# Mutating a minibinder against a clostridial ribonuclease P protein

The target is the protein component of ribonuclease P from Clostridia, part of the enzyme that trims the 5′ end of precursor transfer RNA.

Target sequence: MLPKDRRLRKRADFRKVYQHGRSLAGRYLVVYYLNSGKNKTRFGFSISKKIGKAHERNRIKRTLREVCRKNLRQFKEGFDIIFIARSKIKGINYHGVEKDLLKLSRRANISDKR

The starting design is a helical minibinder of 94 residues: QEEELEEIFFRQATPRLRRIIRRVIRELQRTPGKAGIEAIIQIVIEVIDDEDDDDDDDDVDFLIRFLHSAFAAANGDDGDAARSFHDFLDRLLR

This is the structural model for those sequences.
């Protein structure tokens, strides 16, 4: 499970990232990211009701959290990061999500190439 | 600002961009009151996903950046932001 100090929680913090951050689109995800000036990188997740039922959205959110937790050491510190699910993410397994998320994060220069 | 975005729109105005803008306008009409930046971004991504049969990442990046910039440039705040954005998009389509 992704630690609490790695979770972007406050609505105001989400707004800052959307308002002042940069964006990049991948196949299954869009990423918004902002250099927060804090020590630790934090992750937020946004999954529209249009993507699926509550059970399915919860599964997607847990998958995204687990991908970030497993690969935490690859991420540069000091960022607030929001991953937004695109509709195409529906039906994609852990590996497919992990591949896209990490590729997108390297393109955004918020993670190392490891 | 708005003038630069209008210029960009006229140079890049494809039938697809116009369809996406019309659908964003329709979704804004269904979102009464104060739609902030988070809601606008969700609407934009949802519309793009519904219209996009092509997985060209650069095209999606352009659409998100353009529509996000248009929202920011519409000079909206509180409860007026969504309406200001809507009005700007309407002007582009004229």
């Amino acid at each position: 499970m992704l630690p609490k100090d790695r979770r972007l929680r406050k609505r105001a913090d989400f707004r800052k990232v959307y308002q002042h951050g940069r964006s990049l689109a991948g196949r299954y995800l869009v990423v918004y990211y902002l250099n927060s000036g804090k020590n630790k990188t934090r992750f937020g997740f946004s999954i529209s009701k249009k993507i699926g039922k509550a059970h399915e959205r919860n599964r997607i959110k847990r998958t995204l959290r687990e991908v970030c937790r497993k690969n935490l050491r690859q991420f540069k510190e000091g960022f607030d990061i929001i991953f937004i699910a695109r509709s195409k993410i529906k039906g994609i397994n852990y590996h497919g999500v992990e591949k896209d998320l990490l590729k997108l994060s390297r393109r955004a220069n918020i993670s190392d190439k490891r | 600002q708005e003038e630069e975005l209008e210029e960009i729109f006229f140079r890049q105005a494809t039938p697809r961009l116009r369809r996406i803008i019309r659908r964003v306008i329709r979704e804004l009409q269904r979102t009464p009151g104060k739609a902030g930046i988070e809601a606008i971004i969700q609407i934009v991504i949802e519309v793009i996903d519904d219209e996009d049969d092509d997985d060209d990442d650069d095209d999606v990046d352009f659409l998100i950046r353009f529509l996000h910039s248009a929202f920011a440039a519409a000079n909206g705040d509180d409860g007026d932001a969504a309406r200001s954005f809507h009005d700007f998009l309407d002007r582009l389509l004229r």

The site is a patch of the target's β-sheet, including L24, A25, V30, Y32, S46 and I84. Around it lie the target's Y18 and Q19, on a helix, and basic residues such as K50, R86, K88 and R107. The binder faces it with its third and fourth helices and the loop between them.

All structures and outcomes here are computer predictions, not measurements. Every mutation is in the binder, and each variant is made from the best design so far and compared with it.

## E38V/E46D

Does E38V/E46D favour binding or disfavour it? It is predicted to favour it, and both mutations are carried forward.

On the binder's third helix, E38 forms a salt bridge with the target's R11 and lies against Y18. Valine gives up the bridge but rests on the target's R15 as well as Y18. Further along, the shorter D46 preserves the hydrogen bond to the target's S48 and the contact with K50. Binder I37 and Q42 also gain contacts, with the target's R15 and S48 respectively. A closer fit may be responsible, but neither mutation can be credited alone.

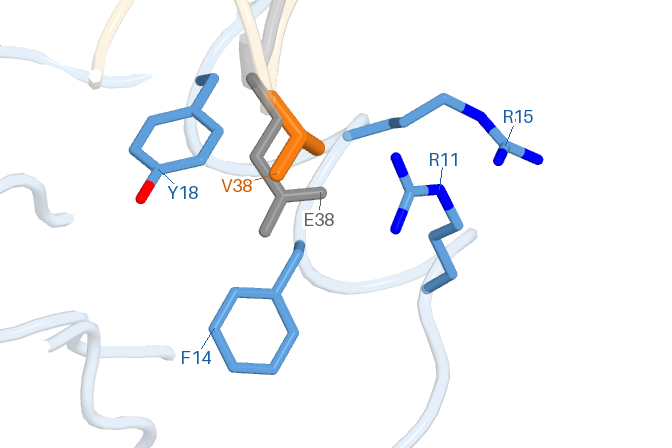
E38V beside the target's R11, F14, R15 and Y18, with the old side chain gray, the new one orange and target residues blue. Dashes in these pictures mark polar contacts in a single prediction; the text counts only contacts that most of the models share.

## I37Y/D46S

Is the I37Y/D46S variant predicted to be the better binder? No, it is predicted to be far worse.

Tyrosine meets the target's R15, Y18 and Q19 just as isoleucine does, though neighbouring binder V38 loses R15. Serine at binder position 46 drops the hydrogen bond to the target's S48 and only grazes K50. The ring's bulk or the loss of an acid beside that lysine could each be costly.

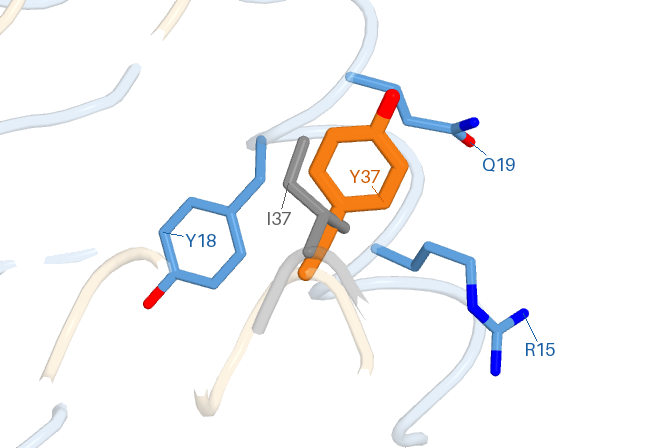
I37Y with the target's R15, Y18 and Q19.

## I37Q

Is binding diminished in the I37Q variant? Yes, predicted binding is greatly diminished.

Of the target residues that isoleucine covers, glutamine keeps Q19 and lets go of R15 and Y18. Binder V38, V60 and D61 lose contacts too. A polar amide is probably a poor substitute for a hydrophobic side chain against the target's tyrosine ring.

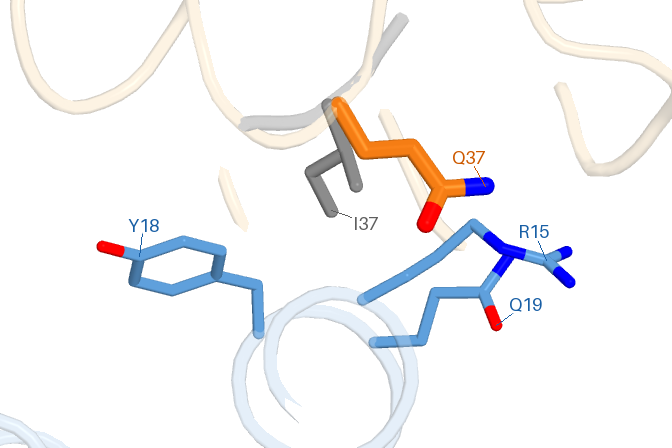
I37Q with the target's R15, Y18 and Q19.

## D61F

Does D61F help binding or hinder it? The prediction is that it hinders it severely.

On the binder's fourth helix, D61 lies against the target's L24 and A25, hydrogen-bonds to the backbone of A25 and pairs with R107. With phenylalanine the binder cannot be placed reliably, so its new contacts are unknown. Plausibly the ring is too large here, and it cannot make that hydrogen bond.

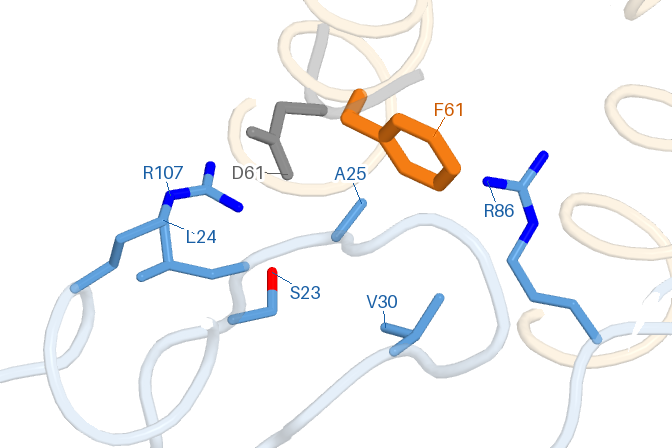
D61F among the target's L24, A25, V30, R86 and R107.

## D57V

Is D57V expected to be the better binder? Yes, and it becomes the best design so far.

Near the start of the binder's fourth helix, D57 by now only brushes the target's A25, G26 and R27. Valine settles against G26. Glycine leaves the backbone exposed, and a side chain that sits closely on it may contribute more than a loosely engaged aspartate.

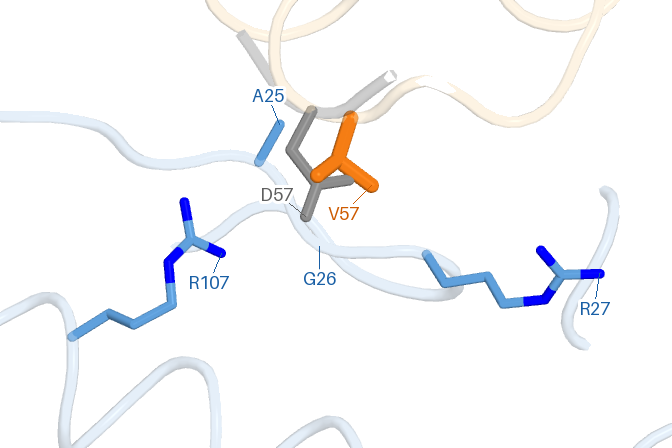
D57V near the target's A25, G26, R27 and R107.

## V38P

Does binding weaken in the V38P variant? Yes, it is computed to weaken.

Proline keeps valine's contact with the target's Y18 but not with R15. It also lacks a backbone NH and restricts the chain's geometry, so the cost may lie in disturbing the binder's third helix.

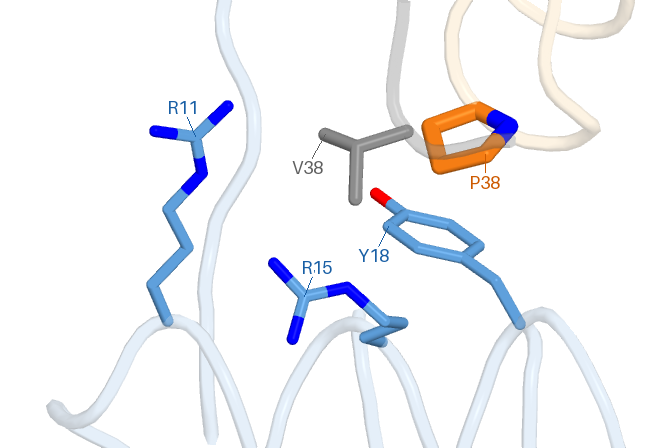
V38P with the target's R11, R15 and Y18.

## D61N

Does D61N favour binding or disfavour it? Neither, it seems from the prediction, so aspartate stays.

Asparagine reproduces aspartate's contacts with the target's L24 and A25, including the hydrogen bond to the A25 backbone. This suggests that size and hydrogen bonding matter more here than negative charge.

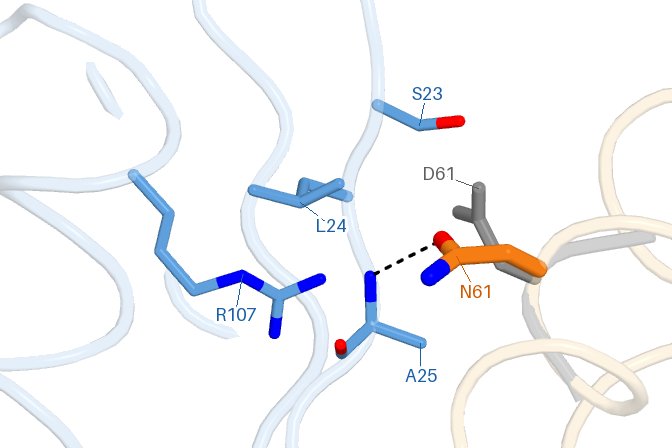
D61N with the target's S23, L24, A25 and R107.

## I37V/I64L

Is I37V/I64L predicted to bind better? No, it is predicted to bind worse.

Shortened to valine, binder residue 37 holds the target's Y18 but falls short of R15 and Q19. On the fourth helix, leucine at 64 contacts the target's Y32 in place of V30, and binder R65 loses a hydrogen bond to the target's S23 backbone. Both mutations stay hydrophobic, which points to shape, though their effects cannot be separated.

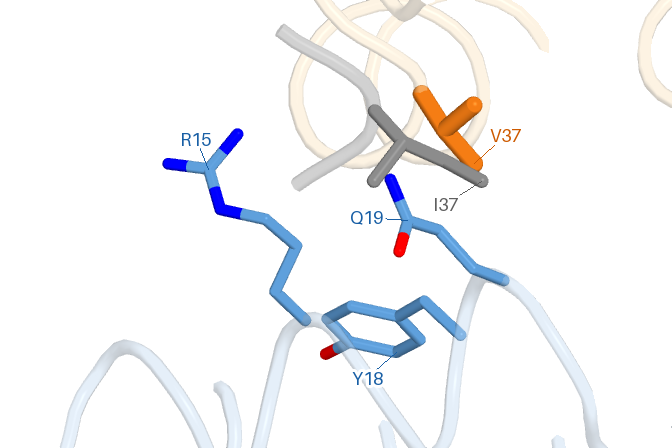
I37V with the target's R15, Y18 and Q19.

## I41M

Is binding reduced in the I41M variant? Yes, sharply, according to the model.

I41, on the binder's third helix, nestles against the target's Y18 and Y32. With methionine no dependable bound arrangement emerges. A compact, branched side chain probably suits these rings better than a long, flexible one.

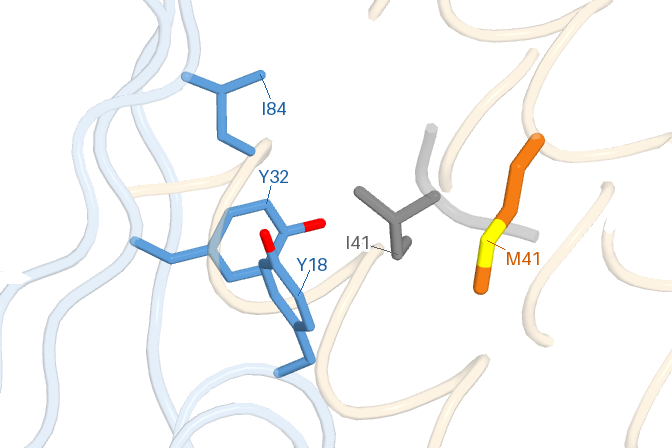
I41M laid onto the earlier design's pose, with the target's Y18, Y32 and I84.

## V38A

Does V38A strengthen binding or weaken it? Predicted binding stays about level, and valine remains.

Alanine touches the target's Y18 and loses R15, just as proline does. The R15 contact therefore looks dispensable, and proline's penalty more likely comes from its backbone.

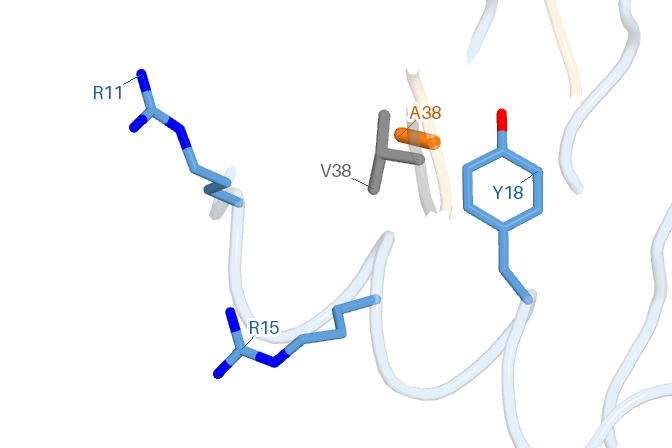
V38A with the target's R11, R15 and Y18.

## V57I

Is the V57I variant modelled as the better binder? No, it is comparable, and is not adopted.

Isoleucine rests on the target's G26 as valine does. Its extra carbon finds no new partner, so more hydrophobic bulk seems to add nothing.

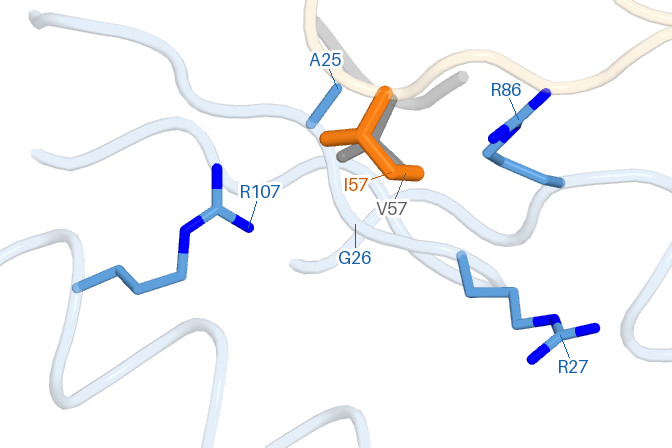
V57I near the target's A25, G26, R27 and R86.

## D50N/D55E

Is binding diminished in D50N/D55E? No, it is predicted to be about the same, and neither mutation is kept.

Binder D50, on the third helix, only skims the target's K50, and asparagine makes no lasting contact. In the binder's loop, E55 retains aspartate's salt bridge with the target's K88 and adds one with R27. An extra bridge may be worth little where water competes for the charges.

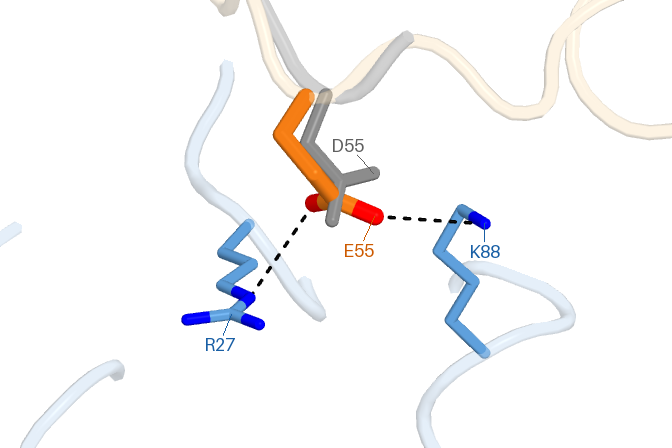
D55E with the target's R27 and K88.

## V38I/V60Y

Does V38I/V60Y favour binding or disfavour it? It strongly disfavours it in the prediction.

Isoleucine at 38 adds the target's R11 and F14 to R15 and Y18. On the fourth helix, tyrosine at 60 adds the target's V30 to A25 and R86. The backbone of binder D54 gains a hydrogen bond to the target's K88, while binder D61 loses L24. The wider contact does not explain the result; either larger side chain might crowd the interface.

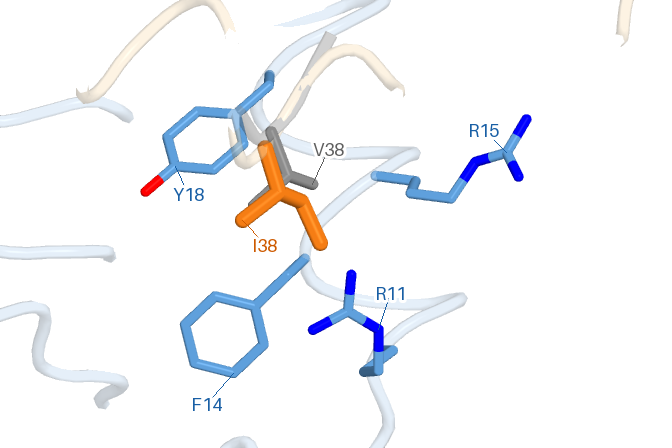
V38I with the target's R11, F14, R15 and Y18.

## D55G

Is D55G predicted to be the better binder? No, it comes out comparable, so D55 stays.

Glycine removes the loop's salt bridge with the target's K88, while binder D52 picks one up with the target's R86. This acid-rich stretch may simply substitute one charge pair for another.

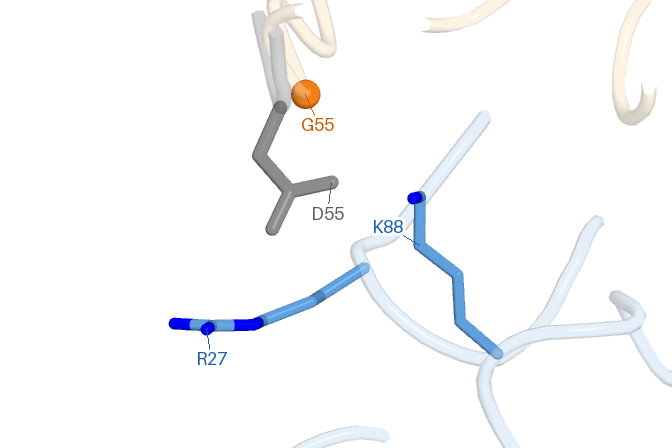
D55G with the target's R27 and K88.

## D61T

Does binding suffer in the D61T variant? No, it is predicted to be enhanced, making this the best design so far.

Threonine keeps the contact with the target's L24 and the hydrogen bond to the A25 backbone, while binder V57 takes over the packing against A25. Binder D58 gains a salt bridge with the target's R107. Less promisingly, binder R65 nears the like-charged target R22, and binder I37 loses the target's R15. Since asparagine brings no gain, removing charge is unlikely to be enough; threonine's short, branched shape may let the helix seat better.

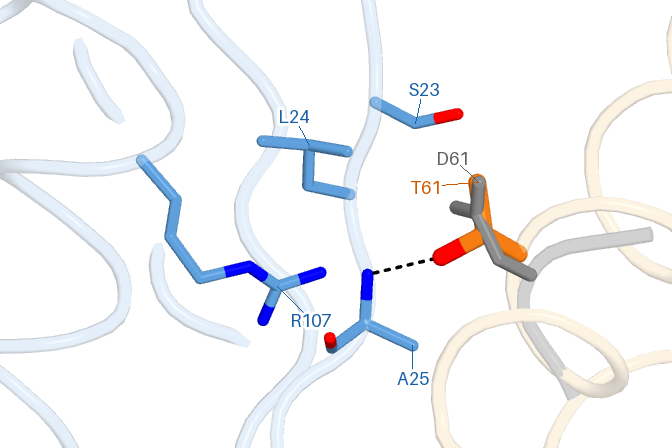
D61T with the target's S23, L24, A25 and R107.

## V57E

Does V57E help binding or hinder it? Neither, in the model, and valine is retained.

Glutamate keeps the target's G26, loses A25, hydrogen-bonds to the R27 backbone and takes over the R107 salt bridge from binder D58. It also approaches the target's acidic D100. These effects may cancel. An acid is evidently tolerated, so valine's advantage over aspartate probably reflects its fit on G26.

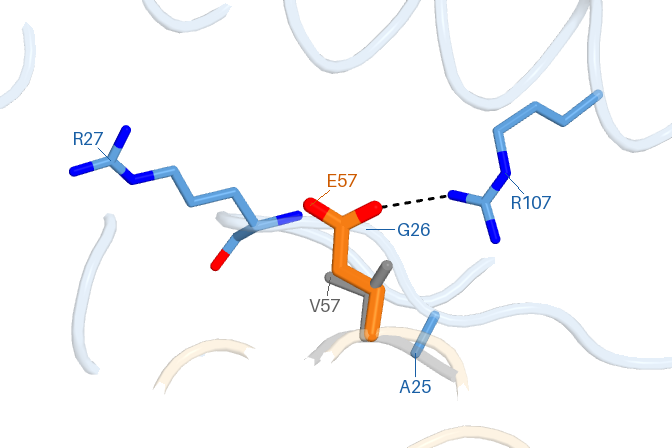
V57E near the target's A25, G26, R27 and R107.

## V60L

Is the V60L variant expected to bind better? No, it is expected to bind worse.

Like tyrosine, leucine reaches the target's V30 as well as A25 and R86. Binder I45, D49 and D56 gain contacts around the target's R86 and S87. However, binder I37 leaves the target's Y18 and Q19, and binder Q42 loses its hydrogen bond to the target's S46. The larger side chain may tilt the binder, tightening one end and opening the other.

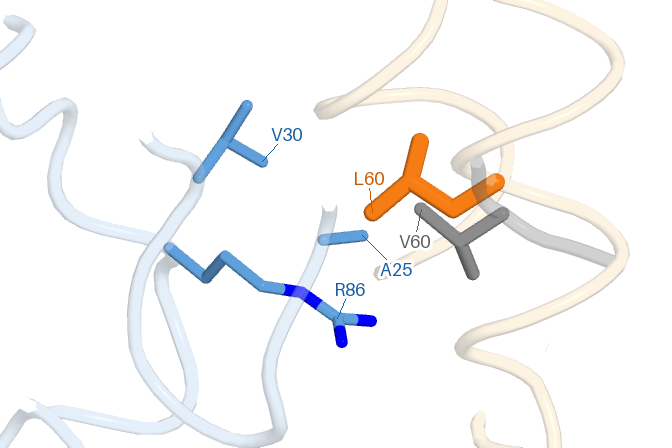
V60L with the target's A25, V30 and R86.

## F71V

Is binding diminished in the F71V variant? Yes, the prediction shows it diminished.

Neither side chain, on the binder's fourth helix, touches the target consistently, and binder D50 even gains a salt bridge with the target's K50. The contacts do not explain the loss; phenylalanine may support the binder's own fold.

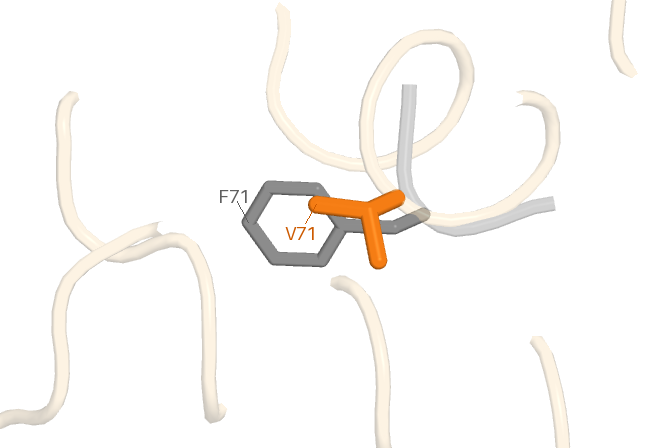
F71V, with no target residue close enough to be drawn.

## What the predictions favour

The best design overall carries E38V/E46D/D57V/D61T. It is predicted to bind far better than the start, with a confidently modelled interface.

Final sequence: QEEELEEIFFRQATPRLRRIIRRVIRELQRTPGKAGIVAIIQIVIDVIDDEDDDDDVDDVTFLIRFLHSAFAAANGDDGDAARSFHDFLDRLLR

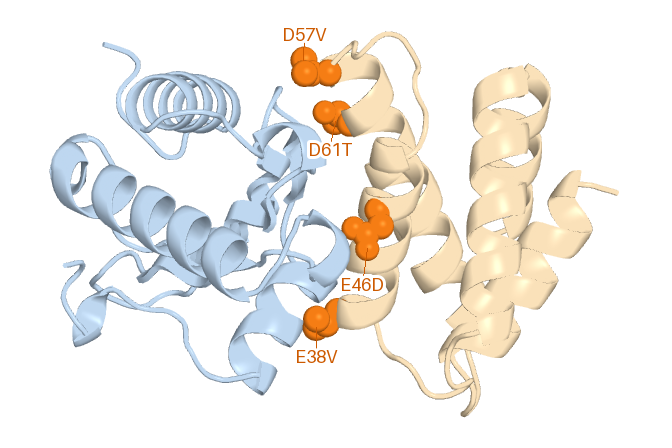
The whole final complex, with the target pale blue, the binder pale orange and side chains that differ from the start as orange spheres.

The predictions favour a hydrophobic centre of closely matched shapes. Binder I37 and I41 cover the target's Y18, and binder I45 and I64 cover the sheet around V30; isoleucine is the best residue seen at 37 and 41. Position 38 does well with a small side chain, valine or alanine. Along the target's L24 to G26, the preference is for valine at binder position 60, threonine at 61 to hydrogen-bond with the backbone, and valine, isoleucine or glutamate at 57.

Polar contacts surround this centre. Binder Q42, D46, D49 and H68 meet the target's S46, S48, R86 and Y32 respectively, though none is mutated on its own. The loop's salt bridge from binder position 55 appears optional.

The predictions argue against glutamine at 37, proline at 38, methionine at 41, enlarging 60, phenylalanine at 61 and shrinking F71 to valine. On this target, additional contacts are a poor guide, and side chains that fit without displacing their neighbours appear to fare best.